User: These are the starting sequences.

Target, an MmcQ-like protein: MPDAEDVRRIALSLPDTTEKVAWSMPTFRVAGKMFATLPEDETSIAVRCPKEERDELALAEPEKFWIAGHEAQFAWVRVRLAALEDEGELRDILADSWRQAAPPRLLEAHPRLGLPPEEARSGRSPRP

Binder, a nanobody: QVQLVETGGGLVQAGGSLRLSCAASGSLSNVLLMGWFRQAPGKEREFVATIYWSDGSTYYADSVKGRFTISRDNGKNMVYLQMHSLKPEDTAIYYCAAVLDRDDAAPIEFDYWGQGTQVTVSS

The two are predicted to dock like this:
């Protein structure tokens, strides 16, 4: 199961990502824009997530995703680390959030980073 | 640029009431929300209440629900924190803060902060 050391290592492996402590918790920023936090108790993270998608995730998987009340008007979601299957799931969540904060030059330099894995079936072209 | 000034702090007996005011000035056209935070000696700063500028929706920390009310004055750039049933554990410096309406706004990264006003609740 992923832990706080995995969070820091994976977040800092993303392009142009730095760590800055704010309010006694690590925050991770791409080109200065925050895309993830690691609260002090180190049992969860908060990441960027569009409100509609966040609401759907919290409804479908409440053991993994939830919305802190005072954060409800921000496009952010809380994620329980203990509910994640593996490091790969954590990486996908962090990279997706990174993509939401990254400036256009980094998106152009890393066009697939933070996108879902290519789907090989379910009626979609398996291509290239 | 936004400037925030808190007033209304002071010494009050347990069970008493206080009303904090936050006057906002400067370029306010893009404010998303304003809120109150507090920090007691030796503790981390904590969320107290927020109010969204567009629709007036409010949110409260569990520790203050039912006792504190955040509000704003229509047509003025004032935010208030009405505190009732005060307890010694409410003793703290209370800060007003604001977030601008921007795509990358984040919950713990408020753009502007006041200098704070002391609230002391004696038993």
């Amino acid at each position: 199961m992923p832990d706080a050391e995995d969070v820091r290592r994976i977040a800092l492996s993303l392009p142009d990502t730095t760590e800055k402590v704010a309010w006694s918790m690590p925050t991770f920023r791409v080109a200065g824009k925050m895309f993830a936090t690691l609260p002090e108790d180190e049992t969860s993270i908060a990441v960027r997530c569009p409100k509609e998608e966040r609401d759907e995730l919290a409804l479908a998987e409440p053991e993994k995703f939830w919305i802190a009340g005072h954060e409800a008007q921000f496009a952010w979601v809380r994620v329980r680390l203990a509910a994640l299957e593996d490091e790969g799931e954590l990486r996908d969540i962090l990279a997706d959030s990174w993509r939401q904060a990254a400036p256009p030059r980094l998106l152009e330099a890393h066009p697939r980073l933070g996108l879902p894995p290519e789907e090989a079936r379910s009626g979609r072209s398996p291509r290239p | 640029q936004v400037q925030l000034v808190e007033t209304g702090g002071g010494l009050v007996q347990a069970g008493g009431s206080l009303r904090l005011s936050c006057a906002a000035s400067g370029s306010l056209s893009n404010v998303l929300l304003m809120g109150w935070f507090r920090q007691a000696p030796g503790k981390e700063r904590e969320f107290v209440a927020t109010i969204y500028w567009s629709d007036g929706s409010t949110y409260y920390a569990d520790s203050v629900k039912g006792r504190f009310t955040i509000s704003r004055d229509n047509g003025k750039n004032m935010v208030y924190l009405q505190m009732h049933s005060l307890k010694p554990e409410d003793t703290a410096i209370y800060y007003c803060a604001a977030v601008l309406d921007r795509d990358d706004a984040a919950p713990i990264e408020f753009d502007y902060w006041g200098q704070g006003t002391q609230v002391t609740v004696s038993s």

Where is the site?

Expert: It spans target strands carrying K33, M34, R48, F74 and W76, and loops carrying W23 and G69 through Q73. Numbering is sequential along each chain, not an antibody scheme. All structures and binding effects here are computed, not measured.

User: The first round is S57K+A105L+I108F. Is it an improvement or a regression?

Expert: A predicted regression. In the starting binder, S57 grazes target Q73, A105 lies against target F74, and I108 meets target M25, M34 and T37. The variant cannot be placed reliably. Larger side chains may crowd the interface, but no single substitution can be blamed.

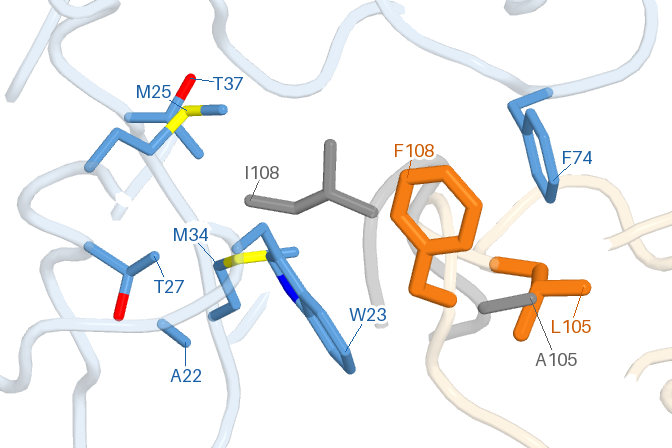
I108F and A105L near target W23, M25, M34 and F74, with old side chains gray, new ones orange and target residues blue. Dashes in these pictures mark polar contacts in a single prediction; the text follows the consensus of the predictions, so the two can differ.

User: Does S54A+D104N+A105P gain or lose affinity?

Expert: It is predicted to lose affinity, and its pose is uncertain. Binder S54 has no steady contact to give up, but D104 forms a salt bridge with target K33, and the A105 backbone hydrogen-bonds to target W76. Neutral asparagine and rigid proline could disrupt either.

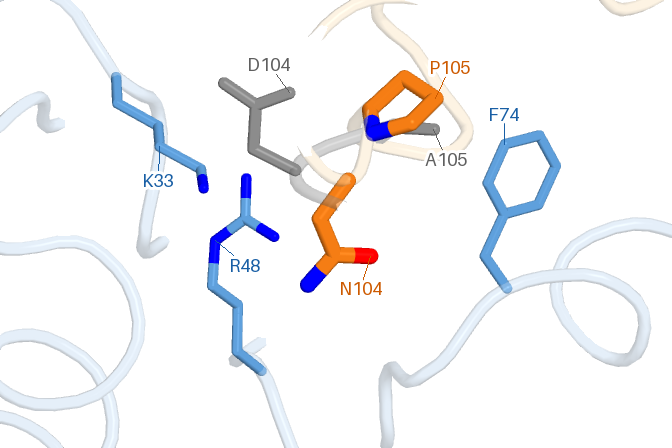
D104N and A105P with target K33, R48 and F74.

User: What does S54A alone do to the interaction?

Expert: Nothing notable; the modelled interaction holds. Neither serine nor alanine at this CDR2 position touches the target steadily, although binder L32 picks up target F74. The starting design remains the current lead.

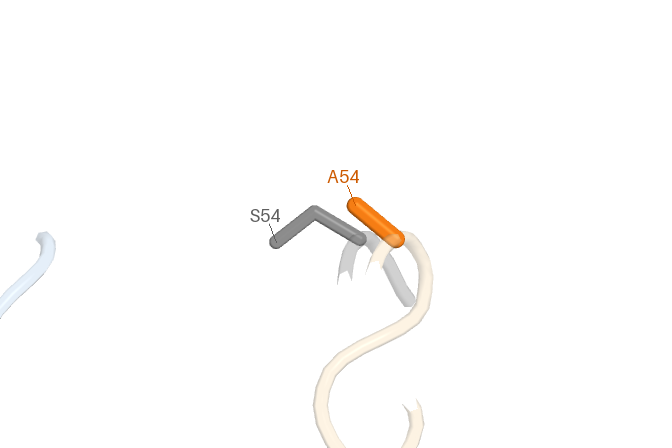
S54A, with the old binder laid onto the new pose and no target residue close enough to draw.

User: Is D104N alone likely to strengthen binding?

Expert: No, it is predicted to weaken it, and no dependable pose emerges. Asparagine keeps the size of this CDR3 aspartate but lacks the charge that pairs with target K33. That salt bridge probably matters in the starting arrangement.

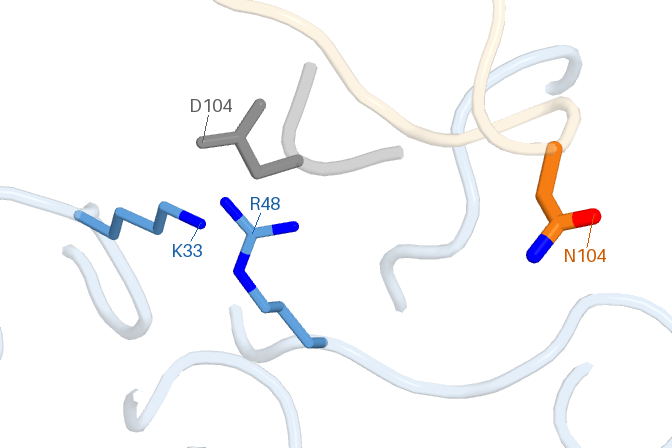
D104N laid onto the earlier pose, beside target K33 and R48.

User: Does binding rise after A105N?

Expert: No, predicted binding falls. The binder's alanine puts a small methyl group against target F74. The variant has no clear placement, but a larger, polar amide plausibly suits that aromatic surface less well.

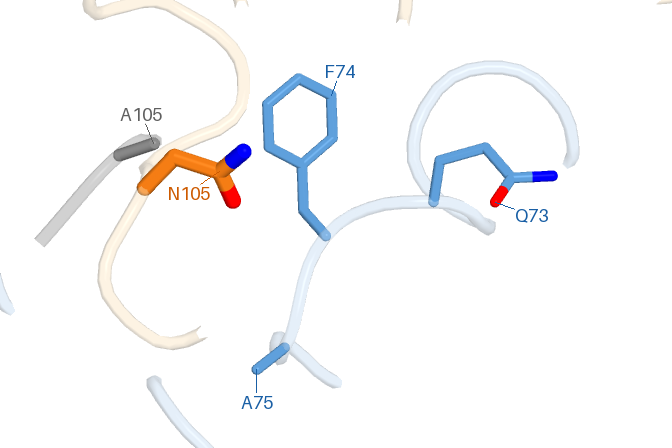
A105N near target Q73, F74 and A75.

User: Is L33A+S54A+D104N a step forward or back?

Expert: A predicted step forward, so it becomes the current lead. The pose shifts. Binder position 33 lets go of target F74, while binder L32 meets target Q73 and F74, and A54 reaches Q73. Binder N104 loses the salt bridge but still touches target K33, keeps its backbone hydrogen bond to target R48 and gains another bond to that arginine. Binder E44 also leaves the like-charged target E40.

Since S54A alone is neutral and D104N alone unfavorable, the gain depends on context. Trimming binder L33 may permit the new seating, but L33A is not tested alone.

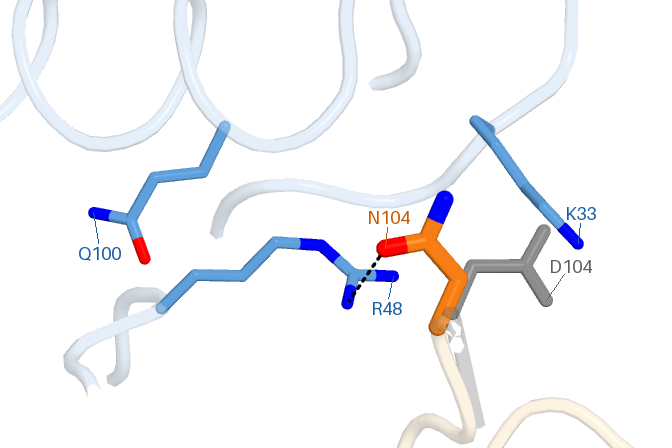
D104N with target K33, R48 and Q100.

User: With those three carried forward, does S57R gain or lose affinity?

Expert: It loses a great deal of predicted affinity. Binder S57 only brushes target H70, and arginine finds no steady partner. The pose moves, separating binder F47 and T50 from target W23, and binder L32 from target Q73. The long, charged side chain may not fit the current lead's seating.

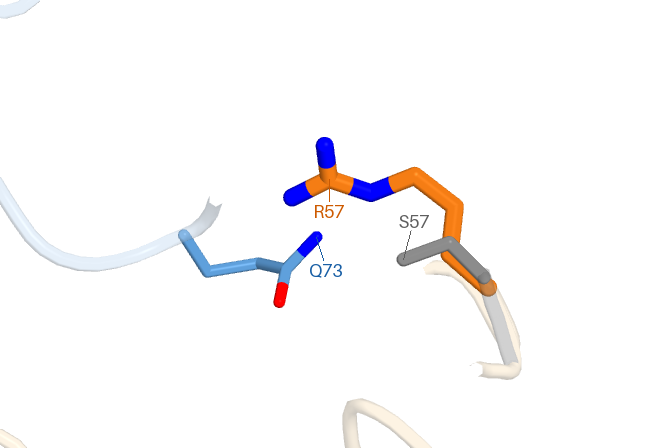
S57R near target Q73, with the old binder laid onto the new pose.

User: What does D55S do to the interaction?

Expert: It sharply loosens the predicted interaction, leaving the pose unresolved. Binder D55, in CDR2, rests against target H70 and hydrogen-bonds to its backbone. Serine is shorter and uncharged, so it may be unable to hold that loop.

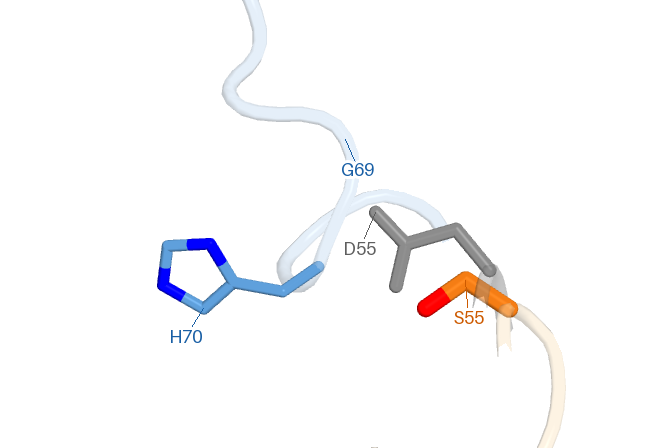
D55S laid onto the earlier pose, beside target G69 and H70.

User: Is D55E+V99E+A106I likely to strengthen binding?

Expert: No, binding is predicted to be much weaker, with no trustworthy pose. The substitutions lengthen the binder's link to target H70, put a charge where valine meets target F74, and add bulk where alanine meets target W76. Any of these could be costly.

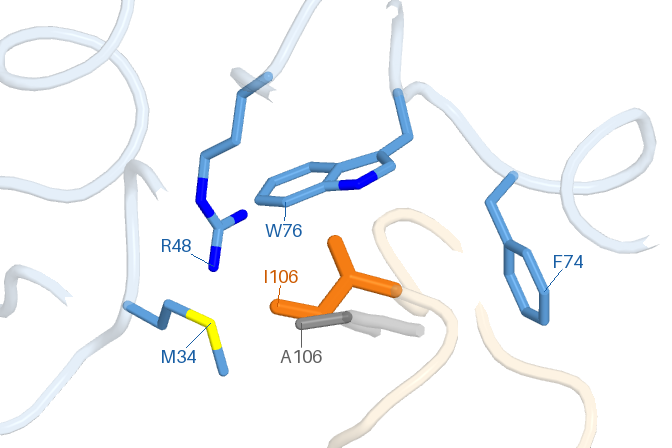
A106I among target M34, R48, F74 and W76.

User: Does binding rise after Y52W+A105P+I108L?

Expert: No, it falls steeply in the prediction, and the pose shifts. Binder Y52 touches target W23, H70 and F74, whereas tryptophan reaches only Q73. Binder I108 lies against target W23, M25, M34 and T37, whereas leucine keeps just a backbone hydrogen bond to W23. Binder P105 retains target F74 but lacks alanine's bond to W76. Lost nonpolar contact is a plausible cause, though the substitutions are not separated here.

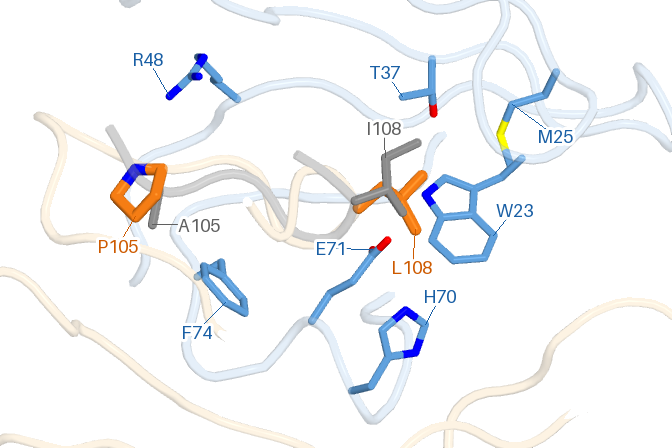
I108L and A105P with target W23, M25, T37 and F74.

User: Is L32Y+Y59E+P107V an improvement or a regression?

Expert: A large predicted regression, without a convincing pose. Binder L32 covers target Q73 and F74, Y59 hydrogen-bonds to target H70, and P107 nestles against target E71, F74 and W76. Bulk at 32, charge at 59 or a more flexible CDR3 could each be responsible.

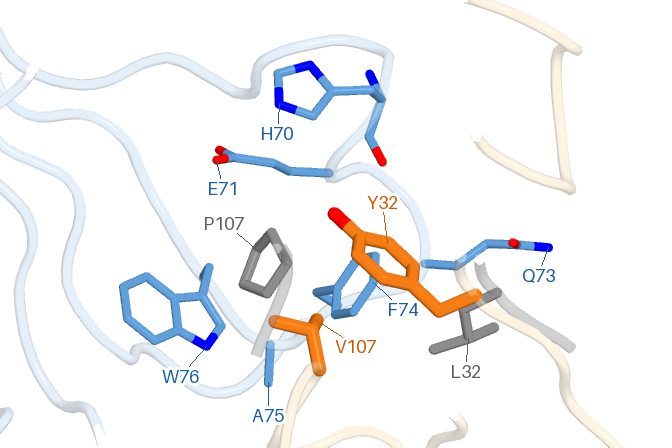
L32Y and P107V laid onto the earlier pose, near target E71, Q73, F74 and W76.

User: Does A106S gain or lose affinity?

Expert: It loses heavily in predicted affinity, and its placement is unreliable. Binder A106, in CDR3, sits against target W76. Serine adds only a hydroxyl, but burying that group without a hydrogen-bond partner could be expensive.

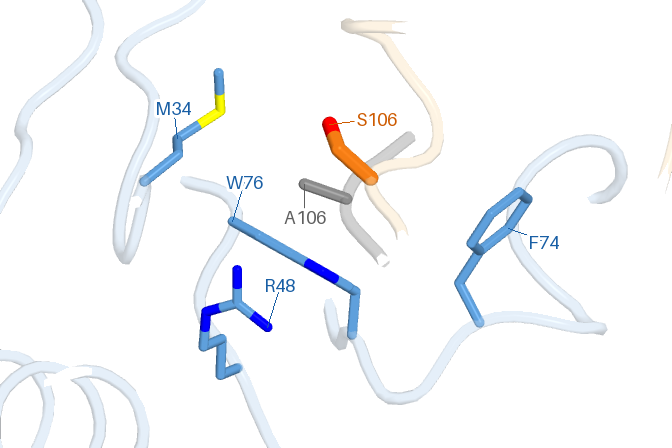
A106S among target M34, R48, F74 and W76.

User: What does S57P+Y59L+F110Y do to the interaction?

Expert: It greatly loosens the modelled interaction, and no firm pose is found. Binder S57 and Y59 border target H70, while binder F110 touches target W23. Proline could distort CDR2, leucine cannot make tyrosine's hydrogen bond, and Y110 brings a hydroxyl to an aromatic contact.

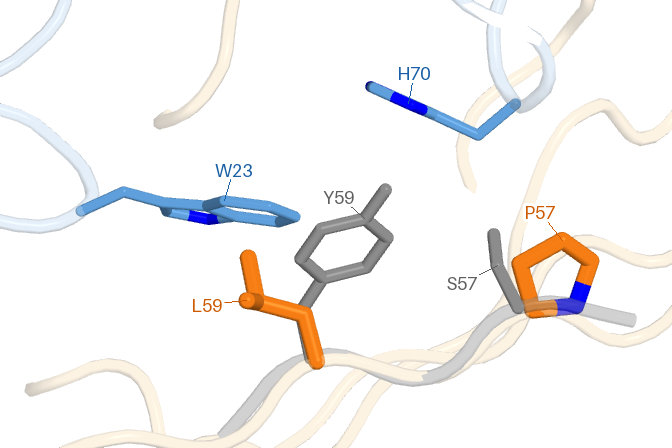
Y59L and S57P laid onto the earlier pose, near target W23 and H70.

User: Is Y59L alone likely to strengthen binding?

Expert: No, it is predicted to be neutral, so the current lead stays. Binder position 59 trades its hydrogen bond and contact with target H70 for contact with target W23, which binder Y52 loses. That bond appears dispensable, suggesting the previous round's loss involves S57P or F110Y.

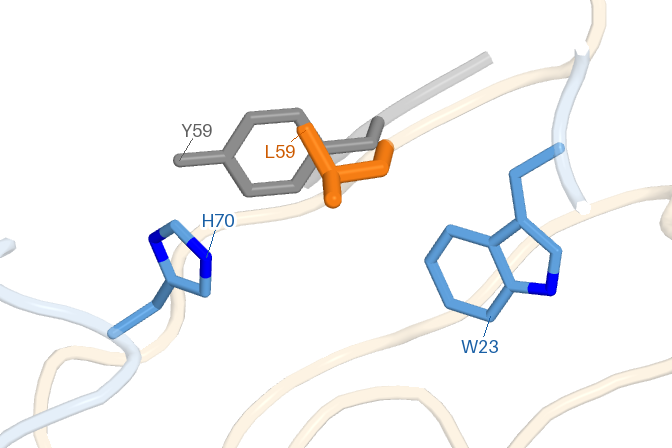
Y59L with target W23 and H70.

User: Does binding rise after Y52P+N104Y+I108L?

Expert: No, predicted binding drops steeply, and the pose is in doubt. The binder loses the ring that spans target W23, H70 and F74, gains bulk beside target K33 and R48, and changes its branching against target M34. Their individual costs are unknown.

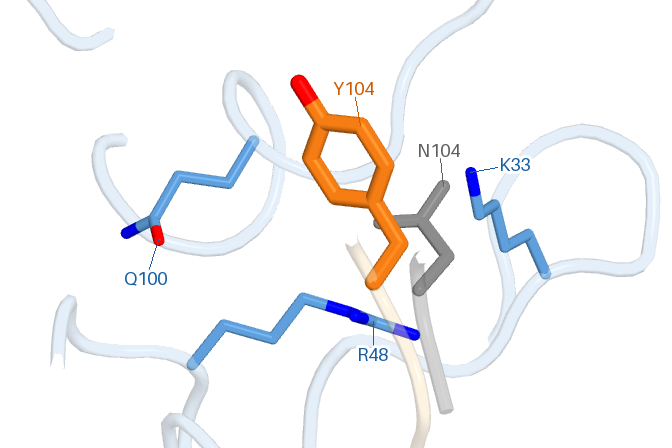
N104Y near target K33, R48 and Q100.

User: Is V99I an improvement or a regression?

Expert: A predicted improvement, and it joins the current lead. Both valine and isoleucine at this CDR3 position touch target F74, so the contacts alone do not explain the gain. The extra carbon may fill the space beside the ring more snugly.

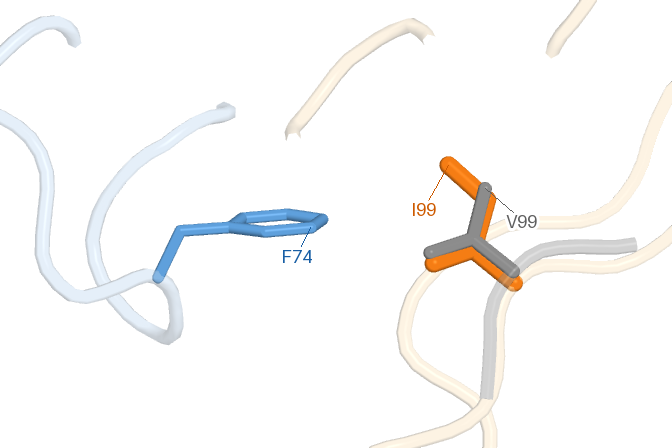
V99I beside target F74.

User: Does Y52S gain or lose affinity?

Expert: It is predicted to lose much of its affinity. The binder's tyrosine reaches target W23, H70 and F74, while serine offers only a hydrogen bond to target Q73. Binder F47 and T50 also leave target W23, though binder F37 and R45 move onto it. One polar bond apparently cannot replace a well-fitted ring.

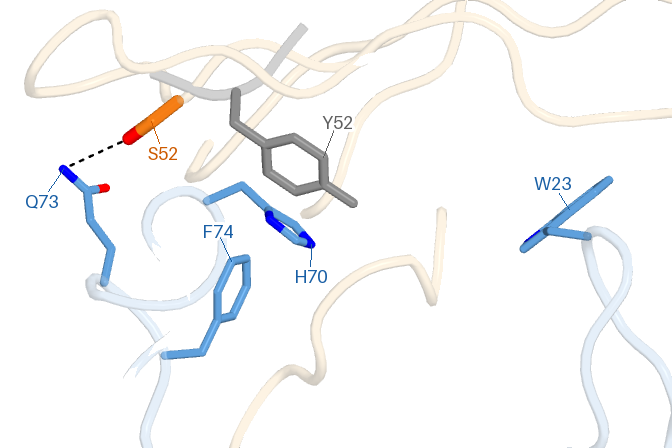
Y52S with target W23, H70, Q73 and F74.

User: What does A105P alone do to the interaction?

Expert: It tightens the predicted interaction and is carried forward. Like alanine, the binder's proline lies against target F74. Binder E109 exchanges its salt bridge with target R29 for bridges with target K33 and R48. Proline may stiffen CDR3 in a useful shape. Its earlier losses come with other substitutions, in designs where binder A105 bonds to target W76, a bond already absent after V99I.

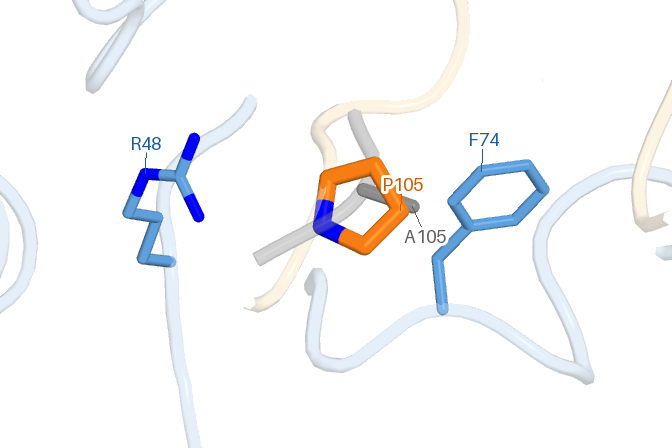
A105P with target R48 and F74.

User: Which design is best overall?

Expert: The one carrying L33A+S54A+V99I+D104N+A105P. It is predicted to bind far better than the start, with a confidently modelled interface.

Final binder: QVQLVETGGGLVQAGGSLRLSCAASGSLSNVLAMGWFRQAPGKEREFVATIYWADGSTYYADSVKGRFTISRDNGKNMVYLQMHSLKPEDTAIYYCAAILDRDNPAPIEFDYWGQGTQVTVSS

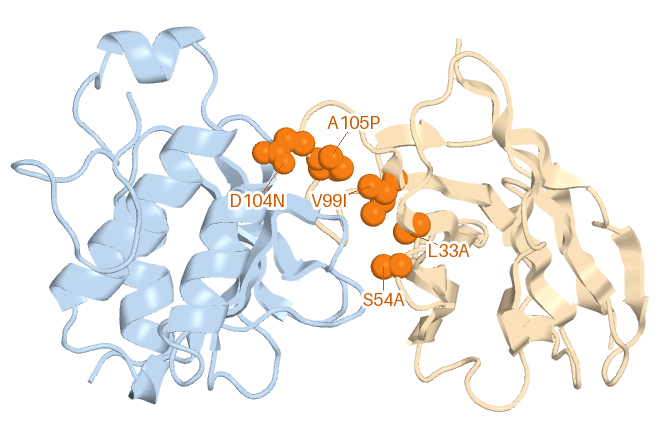
The whole final complex, with the target pale blue, the binder pale orange and side chains that differ from the start as orange spheres.

User: What does this target want from a binder?

Expert: The predictions favor close nonpolar contact around its aromatic residues. Target F74 is surrounded by binder L32, Y52, I99, P105 and P107, and target W76 by A106 and P107. Target W23 meets binder F47, T50, Y52, I108 and F110. Single substitutions support tyrosine at binder 52, isoleucine at 99, proline at 105 and alanine at 106; evidence for the others is less direct.

Polar contacts complete the interface. Binder D55 holds the backbone of target H70, and binder E109 pairs with target K33 and R48. Asparagine at binder 104 is favored only together with L33A+S54A, while position 59 accepts tyrosine or leucine.

The predictions argue against asparagine at binder 105, serine at 52, 55 or 106, and arginine at 57, where adding a long, charged side chain appears to unseat the binder.